Scientist: The target is holo-[acyl-carrier-protein] synthase from Sutterellaceae: MIRGIGCDVVEVSRVADVLGKHGERFVERLLTENERPLYRKRKALGDSHALAFVASRWAVKEAVSKALGTGIAEDVTFQSMEVMHNAKGAPLMLFKDPLKERLMQEGLFVHVSITDEKSVVAAFAVAEQRS

The starting design is a 63-residue minibinder: DFSSLEAVLERLDSEQLEEFMREADRRAKRFLKAIAKSGMKREDKERLALKMREKIAEEILRR

Folding the sequences together gives this model.
Amino acid sequence: MIRGIGCDVVEVSRVADVLGKHGERFVERLLTENERPLYRKRKALGDSHALAFVASRWAVKEAVSKALGTGIAEDVTFQSMEVMHNAKGAPLMLFKDPLKERLMQEGLFVHVSITDEKSVVAAFAVAEQRS
Amino acid sequence: DFSSLEAVLERLDSEQLEEFMREADRRAKRFLKAIAKSGMKREDKERLALKMREKIAEEILRR
């Protein structure tokens, strides 16, 4: 059963604007402890890589929050969602408590897709109820 | 409004849903390149992204 879907498009210029206004505090709010080393690697490659990384994490977390039905609200927070990669390089969504526990209790599995181009990132999410 | 895409996705089995996600990813780069140049509002870009995915899901159902 499809419980919900979400799509979000984040322009890299929007990320540049937010970082210009709020600095690294936005990055700290958006990214988990485990995601921050990945961001630092991208920043070492150059500002455009850092902006694209932030855009990708922002877009996918927004898309997932929409698929879950709330947007970023309640137990669906930037810190309760973490995007890592599996051995094949595909994105892997991880969830933290209390959201993790709720998704397991509801039998929800979340599929994600992240695609980037120089100036824009698009993310798509499907929340599937398996049980 | 996600209702038409959700309805089509509901008709896919788990293997077809995984194929849908892969095919949508494969096509997404070219799609995103096109809409990045368009000057559209973000909301309209999102709507077109959903329509592209609806078309992909319908193609998979016909296989």

How does it sit?

Colleague: Every structure and effect on binding here comes from computation rather than experiment. The binder's helices lie across the target's strands. Helix 1 covers target Ile2 and Ile5, helix 2 runs from target His111 to Val120, and helix 3 follows target Cys7 to Glu11. All reach target Phe124. Each design is compared with the parent sequence, the best so far.

Scientist: How does Glu6→Phe/Leu17→Ala/Arg53→Ala rank?

Colleague: Level with the parent sequence in predicted binding, so it isn't kept. Phe6 only grazes target Ile5, Ala17 trades target His111 for Ile2, and Ala53 leaves target Phe124. A new hydrogen bond from binder Ser14 to target Glu128 may help compensate.

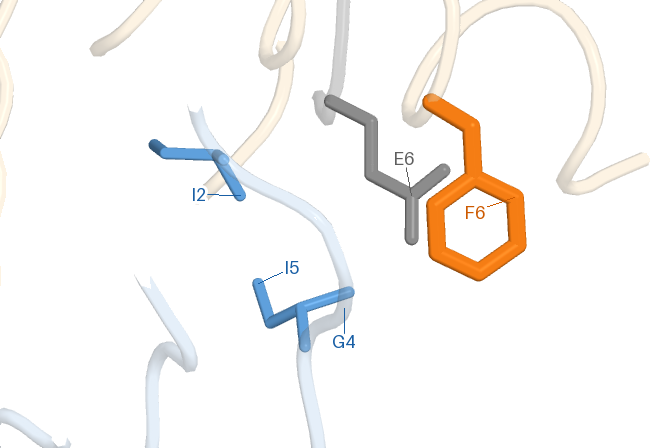
Glu6→Phe beside target Ile2, Gly4 and Ile5, with the old side chain gray, the new orange and target residues blue. Only one of the repeated predictions is pictured each time, with dashes for its possible hydrogen bonds; the text counts only contacts that most of the models share.

Scientist: Would Glu10→Phe make the complex more or less stable?

Colleague: Less stable, as modelled. Glu10 touches target Met1 and Ile2 and hydrogen-bonds to the Ile2 backbone. Phenylalanine keeps only Met1, and its inability to make that bond probably matters.

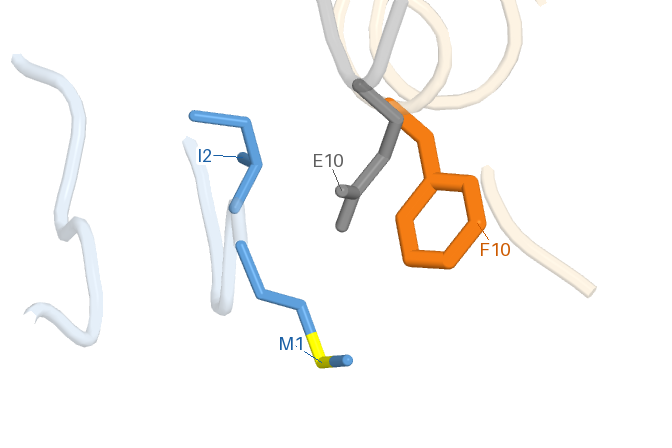
Glu10→Phe beside target Met1 and Ile2.

Scientist: Which way would Phe2→Glu/Leu9→Tyr/Leu50→Ile move binding?

Colleague: Sharply downward, by prediction. The original side chains cover a largely nonpolar surface including target Ile2, Ile5 and Phe124. Charge or extra bulk may fit poorly there, but the variant cannot be placed reliably, and no substitution is isolated.

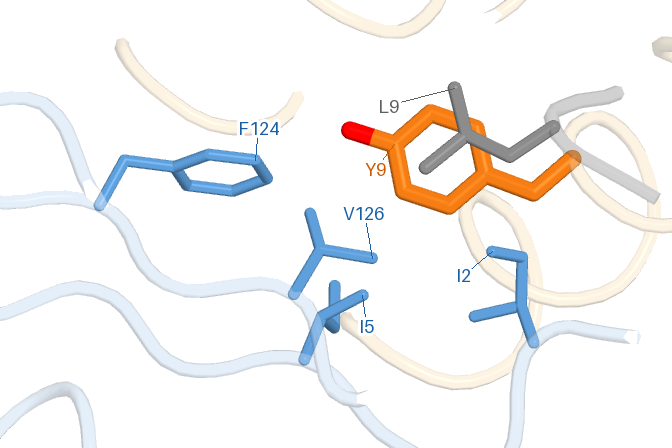
Leu9→Tyr near target Ile2, Ile5, Phe124 and Val126.

Scientist: Where does Leu5→Tyr/Leu17→Phe/Asp25→Lys/Lys33→Gly rank?

Colleague: Far below the parent sequence in predicted binding. Its position on the target is uncertain. Lysine may disrupt Asp25's hydrogen bond to target Ser113, and glycine may loosen helix 2.

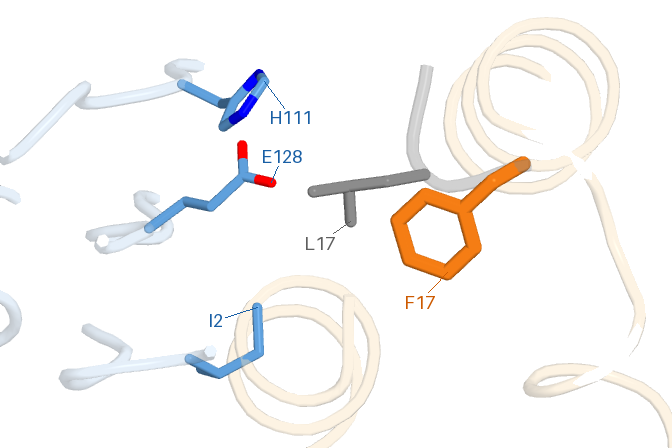
Leu17→Phe, overlaid on the parent's pose, near target Ile2, His111 and Glu128.

Scientist: How stable would the complex be with Phe2→Met/Glu6→Ala/Arg42→Asp?

Colleague: About equally stable in the model, so the parent sequence stays. Met2 preserves contact with target Ile5 and Gly6, while Ala6 merely brushes the surface. Asp42 turns repulsion from target Arg14 into a salt bridge, but leaves target Val9 and approaches the like-charged Glu11, plausibly cancelling the benefit.

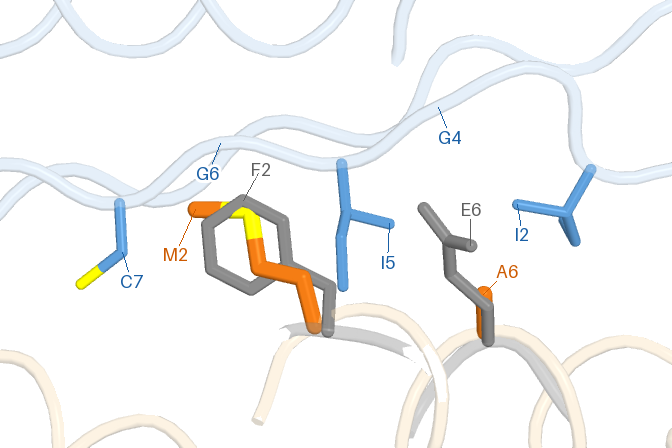
Phe2→Met/Glu6→Ala near target Ile2, Ile5 and Gly6.

Scientist: In what direction would Asp25→Tyr move binding?

Colleague: Steeply downward, the prediction says. No dependable bound arrangement emerges. Aspartate hydrogen-bonds to target Ser113, and tyrosine may be too large for that spot.

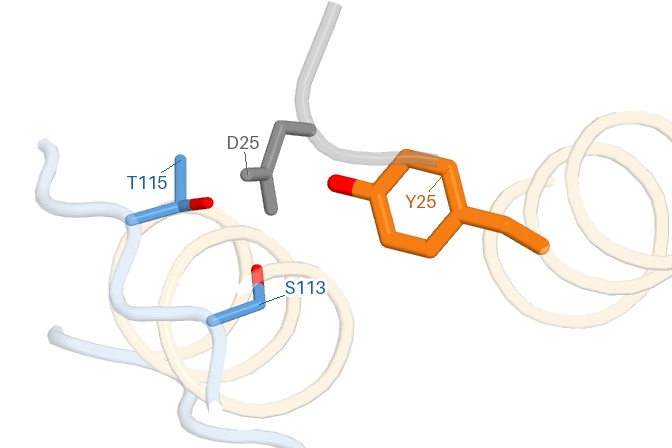
Asp25→Tyr, overlaid on the parent's pose, beside target Ser113 and Thr115.

Scientist: How does Leu50→Thr rank?

Colleague: Far above the parent sequence in predicted binding, and it carries forward. Leucine rests against target Cys7 and Phe124, whereas threonine makes no lasting contact. Elsewhere, binder Leu9 and Leu17 gain target Val126, and binder Ser14 hydrogen-bonds to target Glu128. The smaller side chain may let the helices settle differently, though some other contacts disappear.

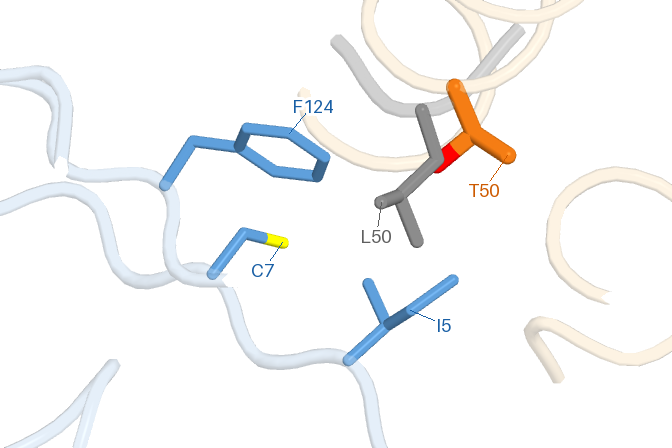
Leu50→Thr near target Ile5, Cys7 and Phe124.

Scientist: Would adding Glu6→Ile/Glu10→Asn/Lys45→Met make the complex more or less stable?

Colleague: More stable, as computed, and this becomes the parent sequence. Ile6 reaches target Ile5 as well as Ile2, Asn10 preserves the backbone hydrogen bond to target Ile2, and Met45 meets target Val9 where lysine had become disengaged. Better nonpolar coverage is a plausible shared reason.

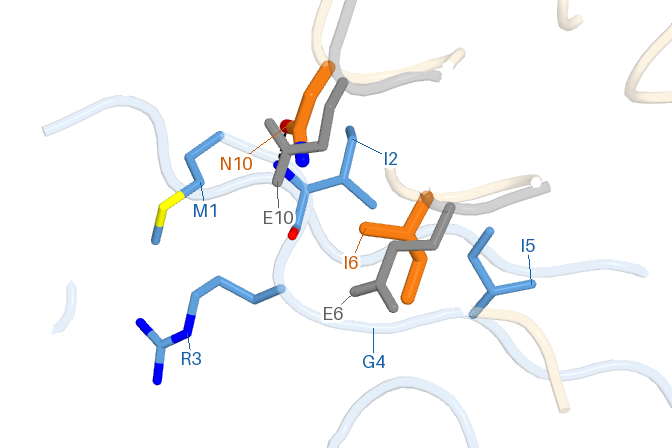
Glu6→Ile/Glu10→Asn along target Met1 to Ile5.

Scientist: Which way would Met21→Arg/Lys29→Arg/Lys33→Arg move binding?

Colleague: It is expected to stay put, so the design is set aside. Arg21 forms a salt bridge with target Glu128, Arg29 with target Asp116 and Glu117, and Arg33 with Glu117 too. However, binder positions 20 and 21 lose target Phe124. Salt bridges compete with water and may only offset that lost packing.

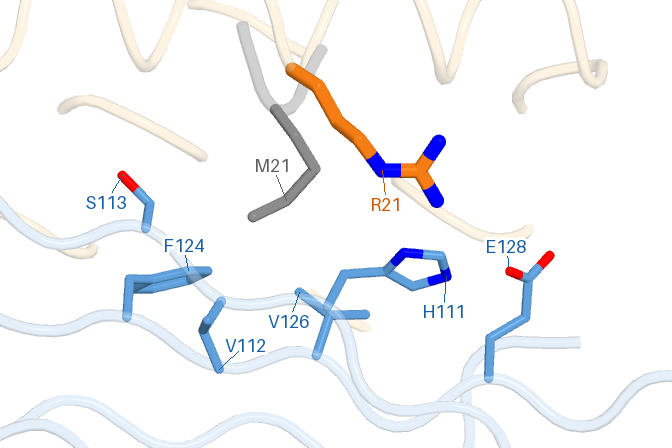
Met21→Arg near target His111, Phe124 and Glu128.

Scientist: Where does Ile6→Pro/Leu17→Phe/Glu18→Leu rank?

Colleague: Predicted binding is level with the parent sequence, which stays. Pro6 keeps target Ile5 but loses Ile2. Phe17 holds target His111 and exchanges Ile2 and Glu128 for Val126, while position 18 has little contact either way. It looks like an even trade.

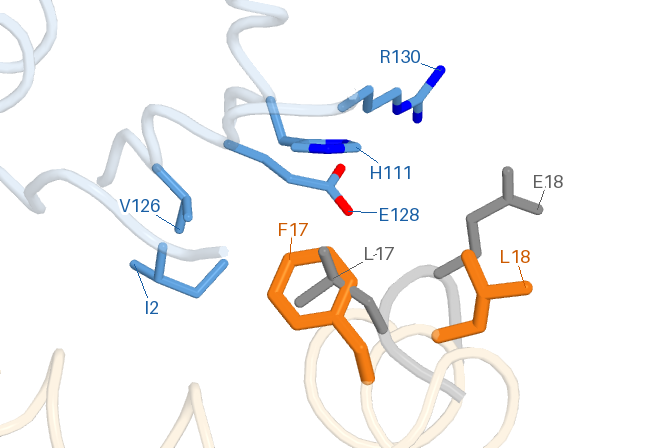
Leu17→Phe/Glu18→Leu near target His111, Val126, Glu128 and Arg130.

Scientist: Is the complex more or less stable with Ala28→Glu?

Colleague: Less stable, by prediction. Both side chains lie against target Thr115, so the contacts don't explain it. Partly burying a charge may be the cost.

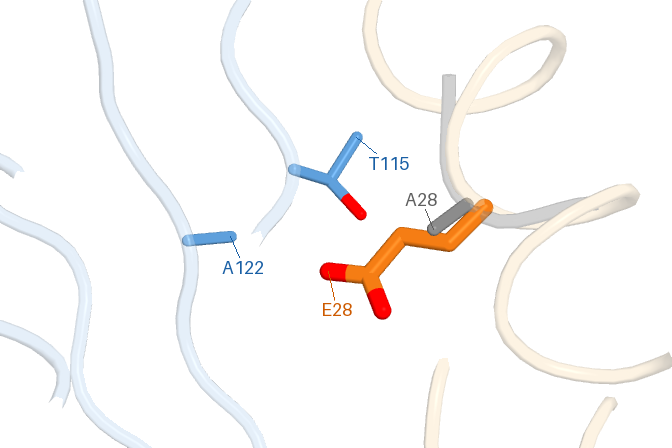
Ala28→Glu beside target Thr115 and Ala122.

Scientist: Where would Phe20→Met/Asp25→Gly/Lys33→Arg/Glu46→Phe take binding?

Colleague: Far downward in the model, with no trustworthy placement. Glycine cannot reproduce Asp25's hydrogen bonds to target Ser113 and Thr115. Changing Phe20 against target Phe124, or Glu46 against target Cys7, could also contribute.

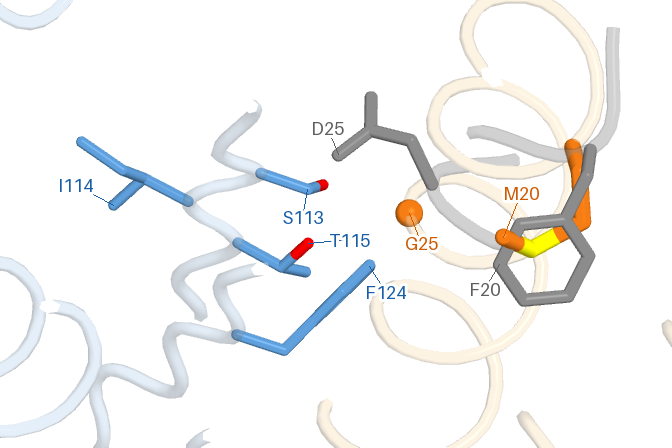
Phe20→Met/Asp25→Gly near target Ser113, Thr115 and Phe124.

Scientist: How does Ser14→Gln/Asp25→His/Arg42→Glu rank?

Colleague: Above the parent sequence in predicted binding, and it takes over. His25 retains the hydrogen bonds to target Ser113 and Thr115 without aspartate's negative charge. Glu42 removes the like-charge pairing with target Arg14, and Gln14 just skims target Arg130. Their individual contributions can't be separated.

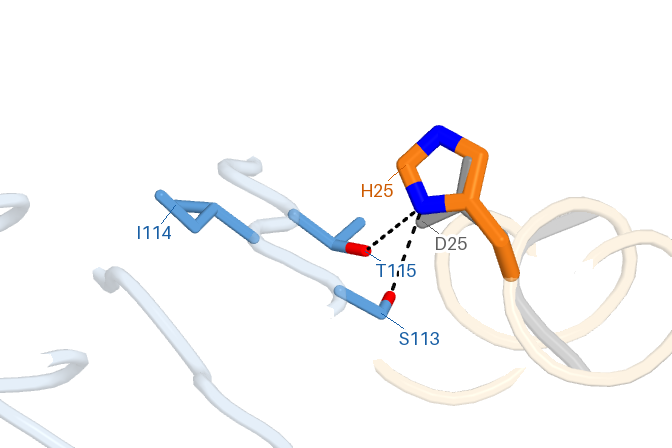
Asp25→His beside target Ser113, Ile114 and Thr115.

Scientist: Would Leu5→Tyr/Lys29→Glu/Leu32→Ile leave the complex more or less stable?

Colleague: Less stable, as modelled. Ile32 keeps leucine's contacts, but binder positions 5 and 20 lose target Phe124. Glu29 sits against target Thr115, just before the acidic Asp116 and Glu117. Either lost packing or added negative charge could be responsible.

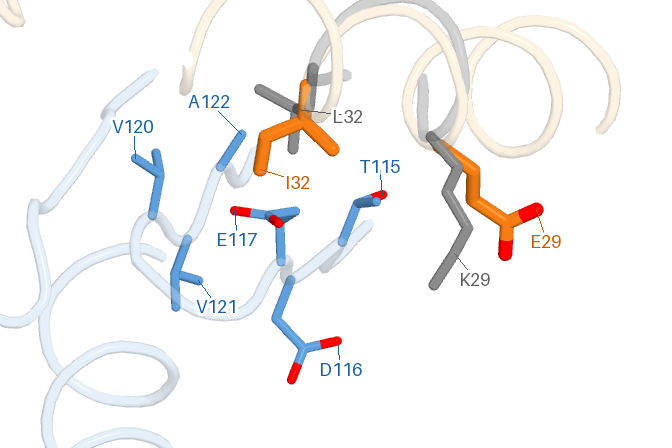
Lys29→Glu/Leu32→Ile near target Thr115, Asp116, Glu117 and Val120.

Scientist: In what direction would Phe2→Ala/Ala24→Gly/Ala49→Leu/Arg53→His move binding?

Colleague: Upward, by prediction, and these substitutions are kept. Ala2 retains target Ile5 but gives up Cys7, which Leu49 now covers from a previously idle position. His53 maintains contact with target Phe124, and position 24 still has no stable partner. Redistributing bulk may improve the fit.

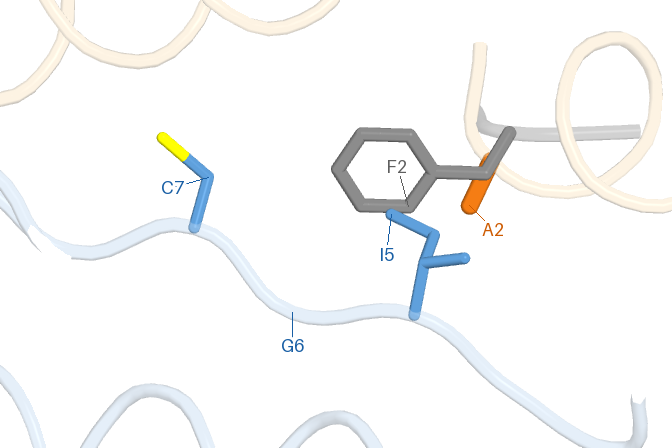
Phe2→Ala beside target Ile5, Gly6 and Cys7.

Scientist: Where does Leu5→Gly/Leu32→Glu/Ala36→Leu/Glu42→Lys rank?

Colleague: Far below the parent sequence in predicted binding. Gly5 loses target Phe124. Glu32 hydrogen-bonds to target Val120's backbone but abandons most of leucine's broad contact. Lys42 swaps a salt bridge with target Arg14 for one with Asp8, while facing Arg14's positive charge. Leu36's added contact with target Ser119 and Val120 apparently cannot compensate.

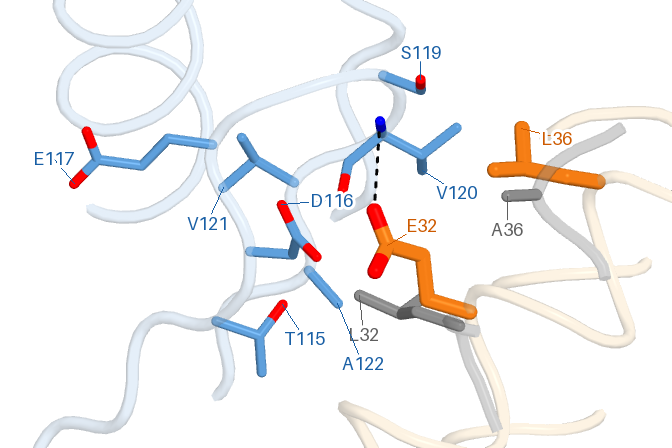
Leu32→Glu/Ala36→Leu near target Thr115, Glu117, Ser119 and Val120.

Scientist: Which design is best overall?

Colleague: The one combining Leu50→Thr, Glu6→Ile/Glu10→Asn/Lys45→Met, Ser14→Gln/Asp25→His/Arg42→Glu and Phe2→Ala/Ala24→Gly/Ala49→Leu/Arg53→His. It has a confidently modelled interface and is predicted to bind far better than the start.

Its sequence is: DASSLIAVLNRLDQEQLEEFMREGHRRAKRFLKAIAKSGMKEEDMERLLTKMHEKIAEEILRR

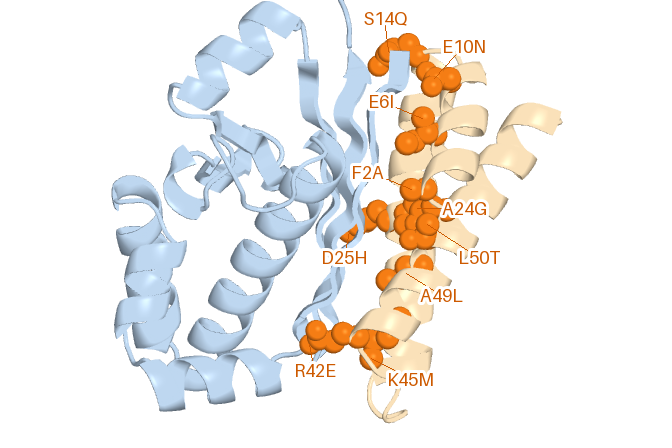
The final complex, with the target pale blue, the binder pale orange and side chains differing from the start as orange spheres.

Scientist: What does this target want from a binder?

Colleague: The predictions favor nonpolar coverage of its strands: binder Leu5, Ile6 and Leu9 over target Ile2 and Ile5, binder Phe20 and Met21 on target Phe124, and binder Leu32 across target Thr115, Val120 and Ala122. On helix 3, Met45 and Leu49 cover target Val9 and Cys7, while position 50 does much better as threonine than leucine, the only gain traced to a single substitution.

They also favor hydrogen-bonding side chains at binder position 10, for target Ile2's backbone, and 25, for target Ser113 and Thr115. Binder Glu42 and Glu46 complement target Arg14 and Lys66.

They disfavor phenylalanine at binder position 10, tyrosine at 25 and glutamate at 28. Less certainly, since the substitutions come in groups, they argue against replacing Leu5 with glycine or tyrosine and against charging position 32. Extra salt bridges bought at the expense of packing bring no predicted gain.